The starting design was an antibody Fv directed at a DUF4250 domain-containing protein from the Terrabacteria group, and it could not be placed on that target with confidence. All structures and effects described here were computed, not measured.

Target sequence: MDNNKLKTMDPFMLLSIVNMKLRDFYSNLDDYCEDIGVDKELLKERLLTVGYKYDGETNSFVSL

Starting design: VH: QVQLLESGGGLVQPGGSLRLSCAASGFTFSDYDMSWVRQAPGKGLEWVSGIFAISGVTYYADSVKGRFTISRDNSKNTLYLQMNSLRAEDTAVYYCARKSYRGKTGDPGGYWGQGTLVTVSS VL: QSVLTQPPSASGTPGQRVTISCSGSSSKNGRYSFSWYQQLPGTAPKLLIYKNNNRPSGVPDRFSGSKSGTSASLAISGLQSEDEADYYCSALDIDDTHPVFGGGTKLTVL

Backbone model:
Amino acid sequence: MDNNKLKTMDPFMLLSIVNMKLRDFYSNLDDYCEDIGVDKELLKERLLTVGYKYDGETNSFVSL
Amino acid sequence: QVQLLESGGGLVQPGGSLRLSCAASGFTFSDYDMSWVRQAPGKGLEWVSGIFAISGVTYYADSVKGRFTISRDNSKNTLYLQMNSLRAEDTAVYYCARKSYRGKTGDPGGYWGQGTLVTVSS
Amino acid sequence: QSVLTQPPSASGTPGQRVTISCSGSSSKNGRYSFSWYQQLPGTAPKLLIYKNNNRPSGVPDRFSGSKSGTSASLAISGLQSEDEADYYCSALDIDDTHPVFGGGTKLTVL
């Protein structure tokens, strides 16, 4: 996963992969983005285009 | 209480087809990634196929790709595995499994059904 | 694809501590999330350990998991006759979307 894939990957596939990695490997979105080396705001914008927003309570992107 | 009940197993000839079902209850089925895992008699566990809850994207082990199709019907709380072009090496108990969905602590996942036996033999 | 190697068998006597190893082959960056499953004879697998060292509710604290590099270990302290079962490790590589399973270890309680 890198910033180029954030721009080009199907957003529902991106949603699924990101939620799976958050679930098993990271405590929050900041830790994920820092470790993977991806732009957090770009990721949030990509998933917002399909109606998903990060929820810190569940540590996942959830539907609006 | 989480429950998963597989059905649809049986004896089938090589080249035949079967459709497995997994009836789910005790949780919001539509929120969870689901998978099929199989166990050949006297052997270990092998992951077969999965489906993501939100995206609906499906994925498969190389050994079954092109022959098996996983699907779900959220209105019936049911997971399916369509198995075509069956081979003797597909003989196994097939388990339906709910994966851990959330990263937040307190929902570890890892619930499995009792399994359904598929026997592929002449 | 990752391969997980477990010893085919292990044994102990009641009250002992037994460990079961799980060795991953690293073909990627080697970051794993390990799980352990218990399979009693004639039953479905039951989750014992997830995210390397966490126990689900209802699993006794005499079961513990650990991770070192690309390997994991399940420890069972205070061994009981009811612990006789097959034990499987499972690992999700950070670069993968689905776990793989080890070949299983048959634990005999003598």
């Amino acid at each position: 996963m890198d910033n180029n894939k954030l721009k080009t990957m199907d957003p529902f596939m991106l949603l699924s992969i990101v939620n799976m990695k958050l679930r098993d490997f990271y405590s929050n979105l900041d830790d994920y983005c820092e470790d993977i080396g991806v732009d957090k705001e770009l990721l949030k914008e990509r998933l917002l285009t399909v109606g998903y927003k990060y929820d810190g309570e569940t540590n996942s992107f959830v539907s609006l | 209480q989480v429950q998963l009940l597989e059905s649809g197993g049986g004896l089938v000839q090589p080249g035949g087809s079967l459709r497995l079902s997994c009836a789910a209850s005790g949780f919001t089925f539509s929120d969870y990634d689901m998978s099929w895992v199989r166990q050949a008699p006297g052997k270990g566990l092998e992951w077969v196929s999965g489906i993501f809850a939100i995206s609906g994207v499906t994925y498969y082990a190389d050994s079954v790709k092109g022959r098996f199709t996983i699907s779900r019907d959220n209105s019936k709380n049911t997971l399916y595995l369509q198995m075509n072009s069956l081979r003797a090496e597909d003989t196994a108990v097939y388990y339906c499994a709910r994966k851990s969905y959330r990263g937040k602590t307190g929902d570890p996942g890892g619930y499995w059904g009792q399994g359904t036996l598929v026997t592929v033999s002449s | 694809q990752s391969v997980l190697t477990q010893p085919p068998s292990a044994s102990g006597t009641p009250g002992q501590r037994v460990t079961i190893s799980c060795s991953g082959s690293s073909s990627k960056n080697g970051r794993y999330s390990f799980s352990w499953y218990q399979q009693l004879p004639g039953t479905a697998p039951k989750l014992l350990i997830y995210k390397n060292n966490n126990r689900p509710s209802g699993v006794p604290d005499r079961f513990s998991g650990s991770k070192s590099g690309t390997s994991a270990s399940l420890a069972i302290s205070g061994l009981q006759s009811e612990d006789e079962a097959d034990y499987y490790c499972s690992a999700l590589d950070i670069d993968d979307t689905h776990p793989v399973f080890g070949g299983g270890t048959k634990l005999t309680v003598l």

HC and LC mark residues of the antibody's heavy and light chains, numbered sequentially along each chain rather than by an antibody scheme.

## Round 1

In the presence of LC Asn29Ser + Leu92Ile + Thr97Ile, predicted binding was enhanced relative to the starting design. A pose emerged in which two CDR-L3 residues met the target: LC Ile92 lay against target Asp24 and Phe25, and LC Ile97 against target Met20. LC Ser29, in CDR-L1, made no persistent contact. The isoleucines plausibly supplied nonpolar surface suited to the methionine and phenylalanine. This variant became the current lead.

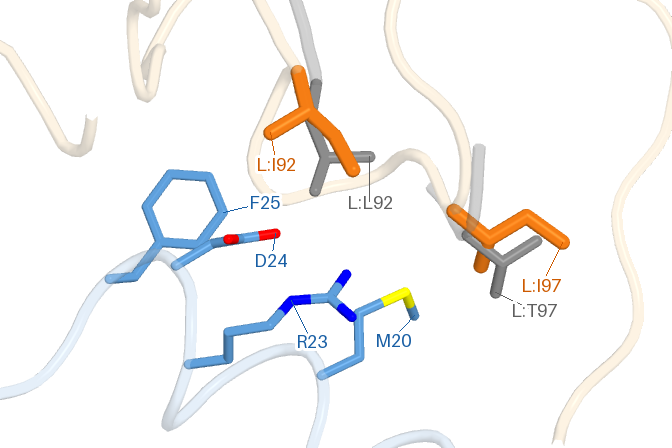
LC Leu92Ile + Thr97Ile near target Met20, Arg23, Asp24 and Phe25, with old side chains gray, new ones orange and target residues blue. In every panel, a dashed line is a polar contact in that particular model; the text follows the consensus of the predictions, so the two can differ.

## Round 2

Once HC Ala53Pro + Ser55Thr + Gly103Pro was introduced, the Fv became a much tighter binder in the prediction. The pose shifted. In CDR-H2, HC Pro53 grazed target Arg23, while HC Thr55 kept the serine's hydrogen bond to target Ser16 and traded target Phe12 and Met13 for Leu15. HC Val57 picked up target Phe12, and LC Ile97 reached target Ile17.

In CDR-H3, HC Pro103 rested on target Arg23 and Asp24, replacing the glycine's backbone hydrogen bond with target Thr58. The prolines may have stiffened both loops, although no single mutation could be credited. All three were carried forward.

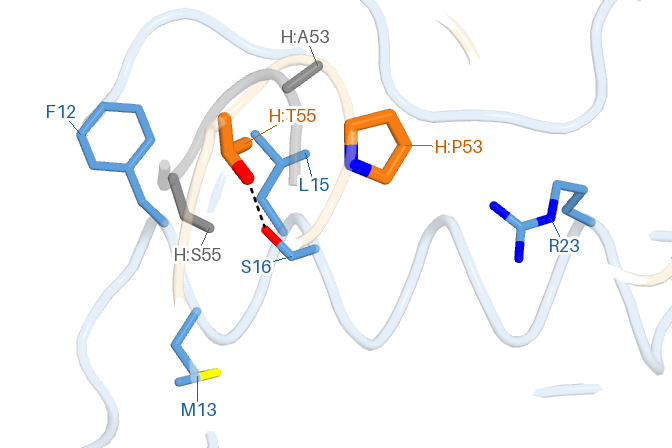
HC Ser55Thr + Ala53Pro near target Phe12, Met13, Leu15, Ser16 and Arg23.

## Round 3

The interaction between the target and the HC Val57Asp + HC Pro103Tyr + LC Asp95Phe variant was predicted to suffer severely. HC Asp57 gained hydrogen bonds but lost the valine's contact with target Phe12 and placed a negative charge near target Asp10. HC Tyr103 spread across target Asp24 to Ser27, and LC Phe95, in CDR-L3, settled against target Ile36. Repulsion and burial of a carboxylate may have outweighed these additions. The current lead was kept.

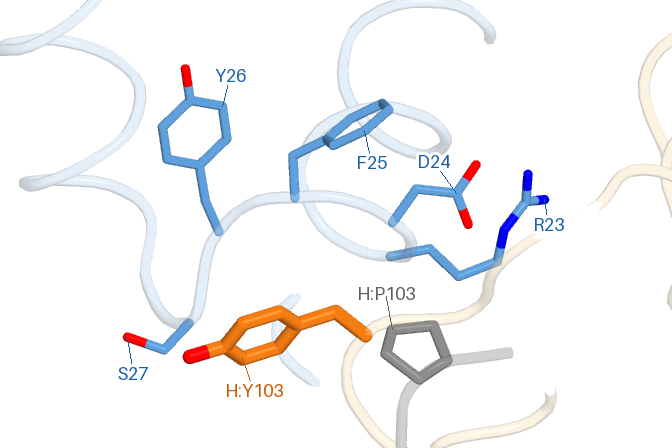
HC Pro103Tyr beside target Arg23 to Ser27.

## Round 4

Bearing HC Tyr101Arg + LC Arg31Lys, the Fv was expected to bind less strongly than the current lead. HC Tyr101, in CDR-H3, had only brushed target Asp24, and the arginine was similarly peripheral, while HC Pro103 lost target Arg23. In CDR-L1, LC Lys31 preserved the salt bridge to target Asp35. The contacts offered no clear explanation, and the pair was dropped.

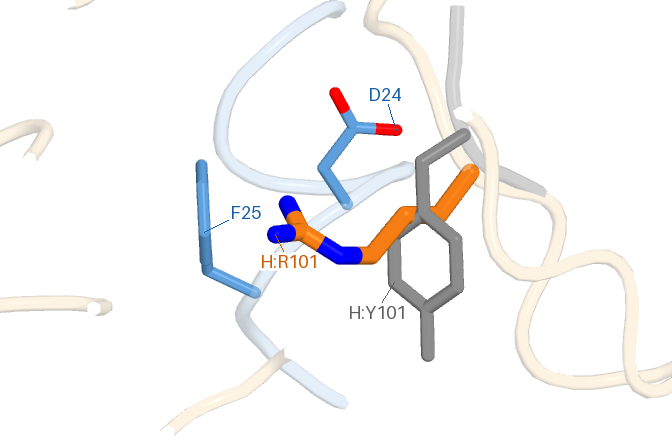
HC Tyr101Arg near target Asp24 and Phe25.

## Round 5

With HC Tyr101His + Arg102Trp present, modelled binding was greatly diminished. In CDR-H3, HC Arg102 had lain against target Arg23 despite their like charges; the tryptophan instead met target Ser16 and Asn19. HC His101 remained marginal, and HC Pro103 again lost target Arg23. Removing an apparent repulsion thus did not suffice, perhaps because the bulky indole rearranged the loop. Neither mutation was kept.

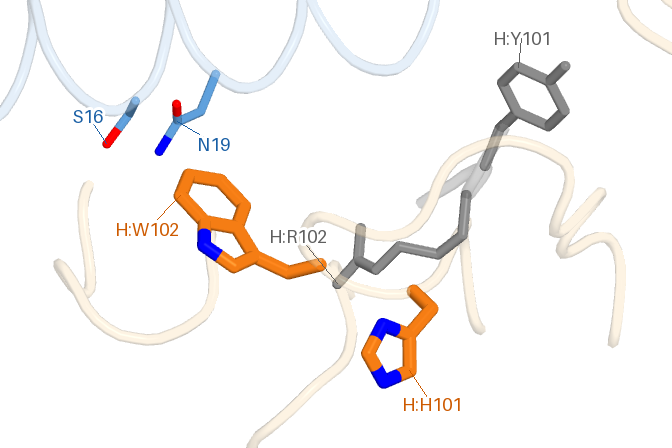
HC Arg102Trp + Tyr101His near target Ser16 and Asn19, with the old binder superimposed on the new pose.

## Round 6

After HC Val57Ile + Tyr101Phe was introduced, the Fv became a weaker predicted binder. HC Ile57 covered target Phe12 and Met13 as valine had, and HC Phe101 stayed at the fringe. HC Thr55 moved from target Leu15 to Phe12. The extra methylene may have nudged CDR-H2, or the tyrosine hydroxyl may have mattered indirectly. The current lead stood.

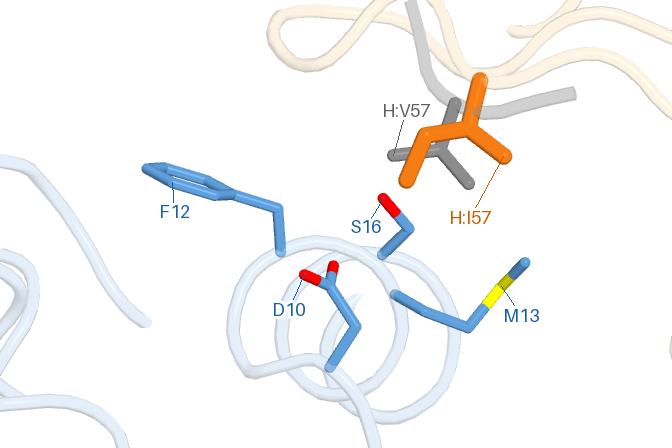
HC Val57Ile near target Asp10, Phe12, Met13 and Ser16.

## Round 7

For the HC Phe52Ile + LC Ile94Pro + LC Asp96Gly variant, the computed interaction suffered greatly, and no reliable pose remained. HC Phe52, in CDR-H2, had covered target Ser16 and Met20, and the backbones of LC Ile94 and Asp96 had hydrogen-bonded to target Lys21. Losing the ring, or reshaping CDR-L3 with proline and glycine, could each have removed an anchor. The variant was discarded.

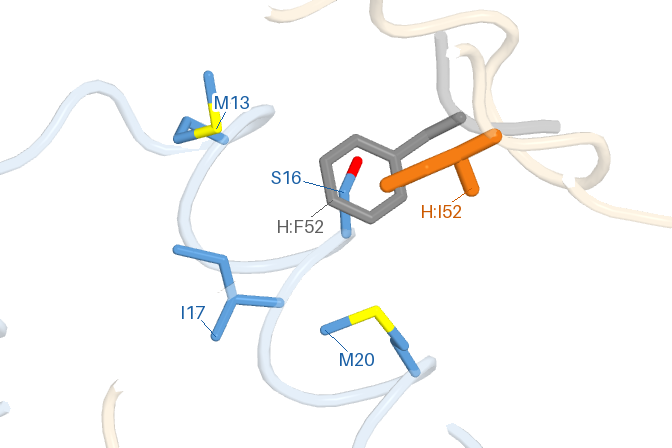
HC Phe52Ile with target Met13, Ser16, Ile17 and Met20.

## Round 8

Carrying LC Arg31Lys + Ser33Thr, the Fv was predicted to bind more strongly. LC Lys31 maintained the salt bridge to target Asp35, and LC Thr33, also in CDR-L1, packed against target Phe25, which serine had scarcely reached. The added methyl group plausibly filled that gap. The LC Asp93 backbone bonded to target Lys21 and LC Ile94 reached target Asp35, although LC Ile97 left target Met20.

This variant became the current lead. Since it shared LC Arg31Lys with round 4, HC Tyr101Arg was the likelier liability there.

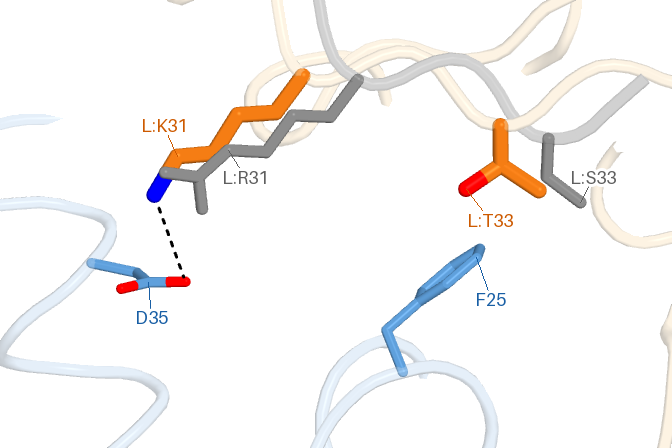
LC Arg31Lys + Ser33Thr near target Phe25 and Asp35.

## Round 9

In the presence of HC Ile54Glu + Ser100Leu, predicted binding was diminished. HC position 54, in CDR-H2, had no lasting contact with either side chain. In CDR-H3, leucine could not reproduce the hydrogen bond from HC Ser100 to target Arg23, a plausible cost. HC Lys99 formed a salt bridge with target Asp24 but also approached the like-charged Arg23, and LC Thr33 lost target Phe25. The pair was not retained.

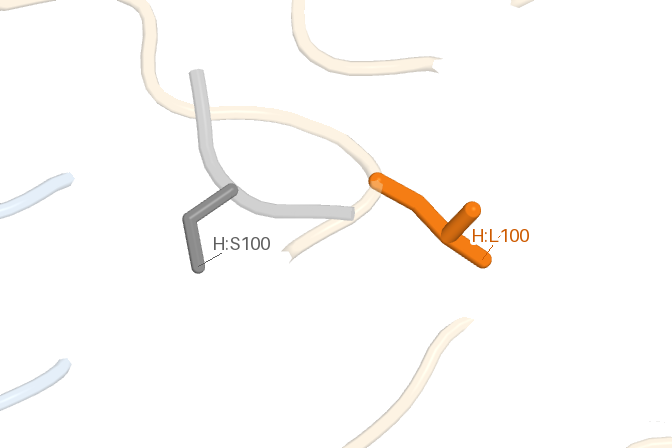
HC Ser100Leu, with the old binder superimposed on the new pose and no target residue close enough to draw.

## Round 10

Once HC Tyr101Asn + LC Asp95Glu was introduced, the Fv was modelled as a weaker binder. The longer LC Glu95 reached target Ile36, but HC Asn101 made no stable contact, and HC Thr55, Ser100 and Pro103 each lost one. Every variant replacing HC Tyr101 had fared worse, suggesting that this peripheral residue supported the shape of CDR-H3. The current lead was unchanged.

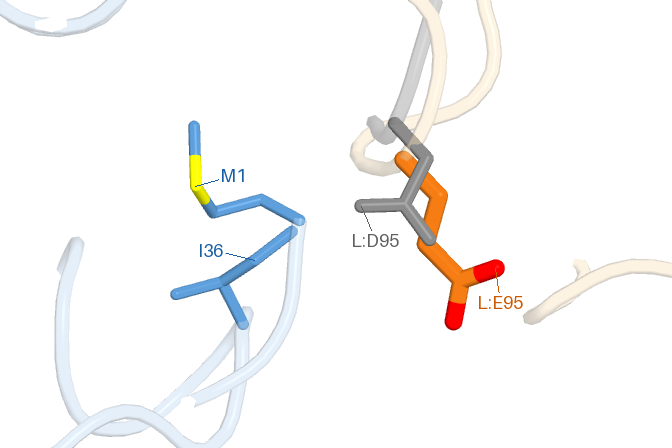
LC Asp95Glu near target Met1 and Ile36.

## Round 11

The interaction of the HC Phe52Pro + Val57Ala variant with the target was predicted to suffer heavily. No dependable pose was found. Both mutations shrank CDR-H2 side chains that had covered one helical face, HC Phe52 over target Ser16 and Met20 and HC Val57 over target Phe12 and Met13. This probably left too little nonpolar surface, and both were rejected.

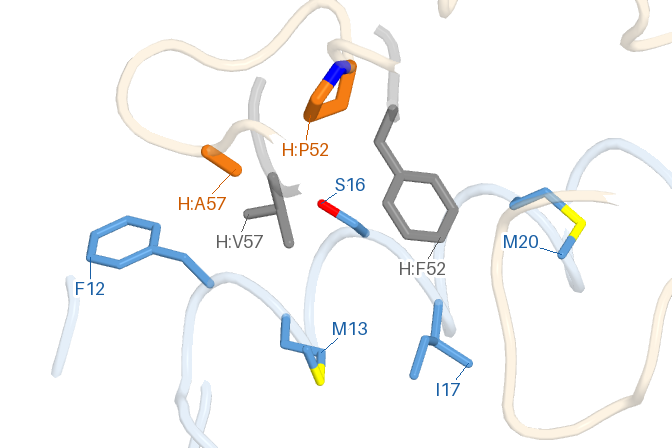
HC Phe52Pro + Val57Ala with target Phe12, Met13, Ser16, Ile17 and Met20.

## Round 12

Bearing HC Pro103Tyr + LC Asp93Tyr, the Fv was expected to bind far less strongly. HC Tyr103 gave up the proline's contact with target Asp24 and only skimmed Arg23, while HC Ser100 lost its hydrogen bond. LC Tyr93, in CDR-L3, lacked the earlier backbone bond to target Lys21. Together with round 3, this suggested that the compact proline suited CDR-H3 better than tyrosine. The current lead was retained.

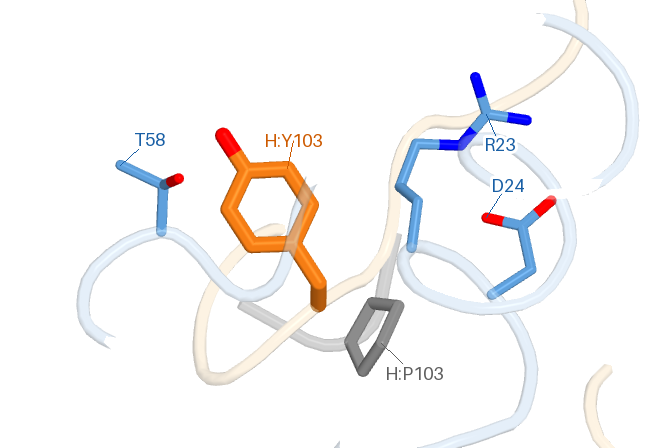
HC Pro103Tyr near target Arg23, Asp24 and Thr58.

## Round 13

With HC Phe52Ile + LC Thr33Ile present, computed binding was sharply diminished, and the Fv could no longer be placed reliably. LC Thr33 had touched target Phe25, where isoleucine might have been too large. The recurrence of HC Phe52Ile from round 7, however, pointed toward loss of the flat ring over target Ser16 and Met20. Neither mutation was adopted.

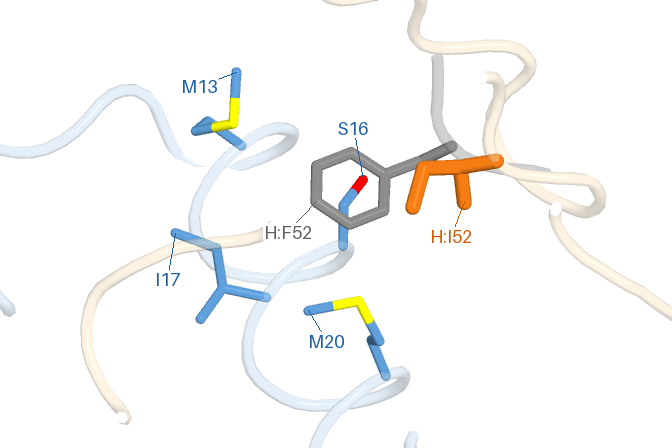
HC Phe52Ile with target Met13, Ser16, Ile17 and Met20.

## Round 14

After LC Lys31His + Asp96Ser was introduced, the Fv became a weaker predicted binder. LC His31, shorter and mostly neutral, lost the salt bridge and hardly reached target Asp35. LC Ser96 kept the backbone hydrogen bond to target Lys21 but removed a negative charge near that lysine. Either electrostatic loss could have contributed, and the pair was set aside.

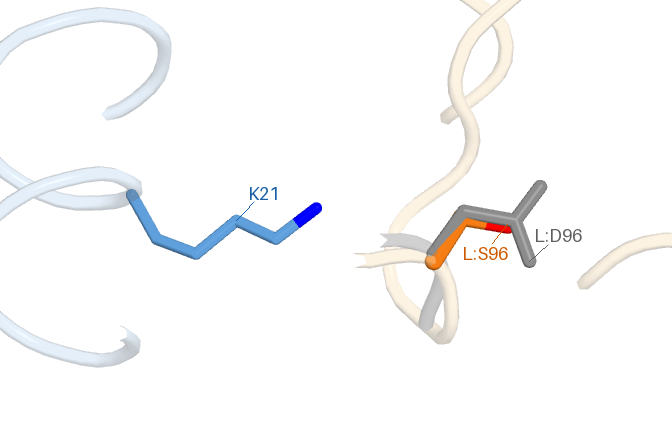
LC Asp96Ser beside target Lys21.

## Round 15

For the HC Lys99Glu + LC Asp93Phe variant, the modelled interaction benefited. HC position 99, in CDR-H3, had no steady contact before or after, and LC Phe93 kept the backbone bond to target Lys21. LC Lys31 exchanged its salt bridge to target Asp35 for packing and a backbone hydrogen bond with target Tyr26, while LC Thr33 left target Phe25. The mutated residues' own contacts did not explain the gain, which may have reflected loop shape or overall charge. This variant became the current lead.

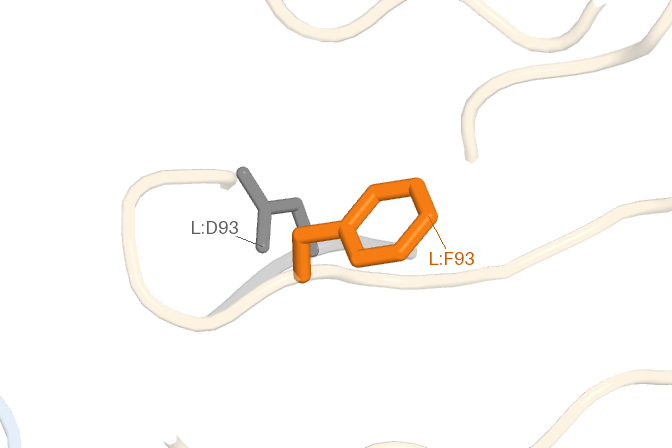
LC Asp93Phe, with no target residue close enough to draw.

## Round 16

Carrying HC Asp33Tyr + Phe52Leu + Pro103Ser, the Fv was predicted to bind much less strongly, with no trustworthy pose. HC Asp33, in CDR-H1, had formed a salt bridge with target Arg23, HC Phe52 had covered target Ser16, Ile17 and Met20, and HC Pro103 had rested on target Asp24. A charge, an aromatic ring and a backbone constraint were removed together, so their costs could not be separated. None was carried forward.

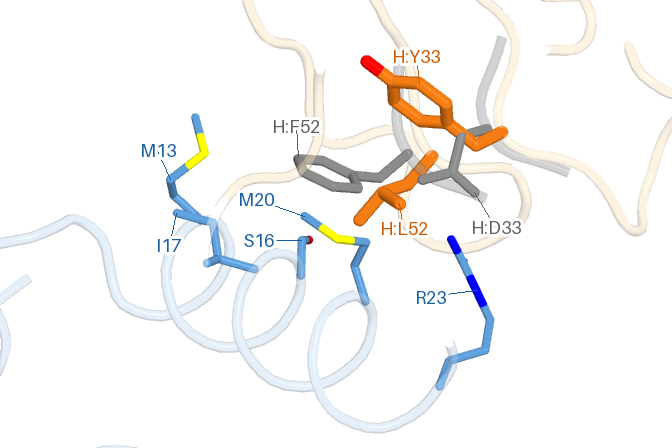
HC Phe52Leu + Asp33Tyr with target Met13, Ser16, Ile17, Met20 and Arg23, the variant superimposed on the earlier design's pose.

## Round 17

In the presence of HC Phe52Tyr + LC Lys31Arg, predicted binding was greatly diminished. HC Tyr52 retained target Ser16 and Met20 but lost Ile17, perhaps because its hydroxyl fitted poorly on this largely nonpolar surface. LC Arg31 still lay against target Phe25 and Tyr26 and gained a salt bridge to target Asp31, but lost the backbone bond to Tyr26. The current lead stayed in place.

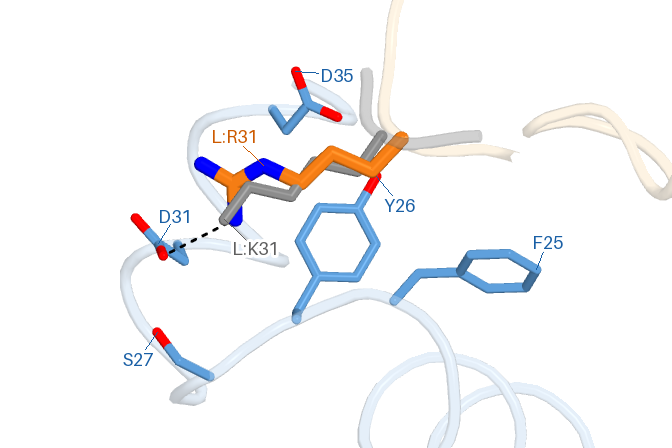
LC Lys31Arg near target Phe25, Tyr26, Ser27, Asp31 and Asp35.

## Round 18

Once HC Phe52Ile + LC Asp96Glu was introduced, the Fv became a far weaker binder in the model, and its placement was uncertain. Glutamate preserved the charge at LC position 96, whose backbone had bonded to target Lys21. Loss of the ring over target Ser16, Ile17 and Met20 was the likelier cause, since every variant with HC Phe52Ile had lost its pose. The pair was discarded.

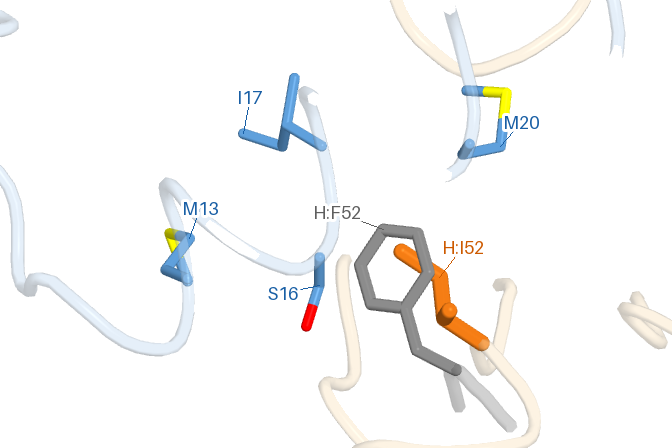
HC Phe52Ile with target Met13, Ser16, Ile17 and Met20.

## The final design

The best design was that of round 15, which combined the mutations of rounds 1, 2, 8 and 15. It had a confidently modelled interface and was predicted to bind far more strongly than the starting design.

Final design: VH: QVQLLESGGGLVQPGGSLRLSCAASGFTFSDYDMSWVRQAPGKGLEWVSGIFPITGVTYYADSVKGRFTISRDNSKNTLYLQMNSLRAEDTAVYYCARESYRPKTGDPGGYWGQGTLVTVSS VL: QSVLTQPPSASGTPGQRVTISCSGSSSKSGKYTFSWYQQLPGTAPKLLIYKNNNRPSGVPDRFSGSKSGTSASLAISGLQSEDEADYYCSAIFIDDIHPVFGGGTKLTVL

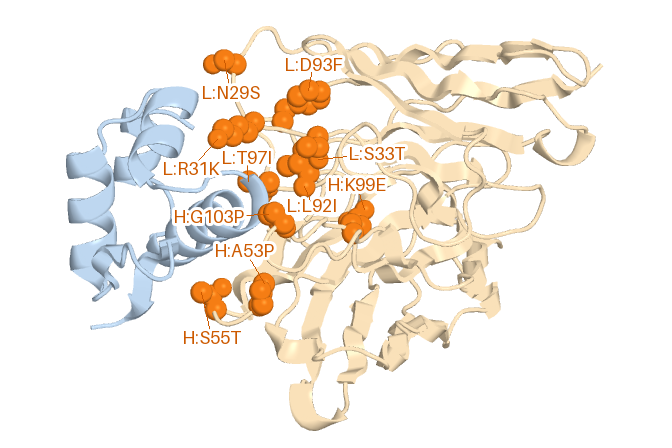
The whole final complex, with the target pale blue, the binder pale orange and side chains differing from the start as orange spheres.

On the target's helical face from Phe12 to Met20, the predictions favored closely fitting, largely nonpolar side chains: HC Phe52 over Ser16, Ile17 and Met20, HC Val57 over Phe12 and Met13, and LC Ile97 on Ile17. HC Thr55 added packing on target Leu15 and a hydrogen bond to Ser16.

Target Arg23 and Asp24 were best met by complementary charges, from HC Asp33 and Arg102 respectively, with the compact HC Pro103 alongside. Target Lys21 was held by the backbones of LC Phe93, Ile94 and Asp96. Target Phe25, Tyr26 and Ile36 favored the aliphatic surfaces of LC Ile92, Ile94 and Lys31.

Although no mutation was tested alone, the predictions argued most consistently against replacing HC Phe52, even with tyrosine, or the peripheral HC Tyr101. They also disfavored an acid near target Asp10 and large aromatics at HC positions 102 and 103, and an added salt bridge did not by itself signal stronger predicted binding.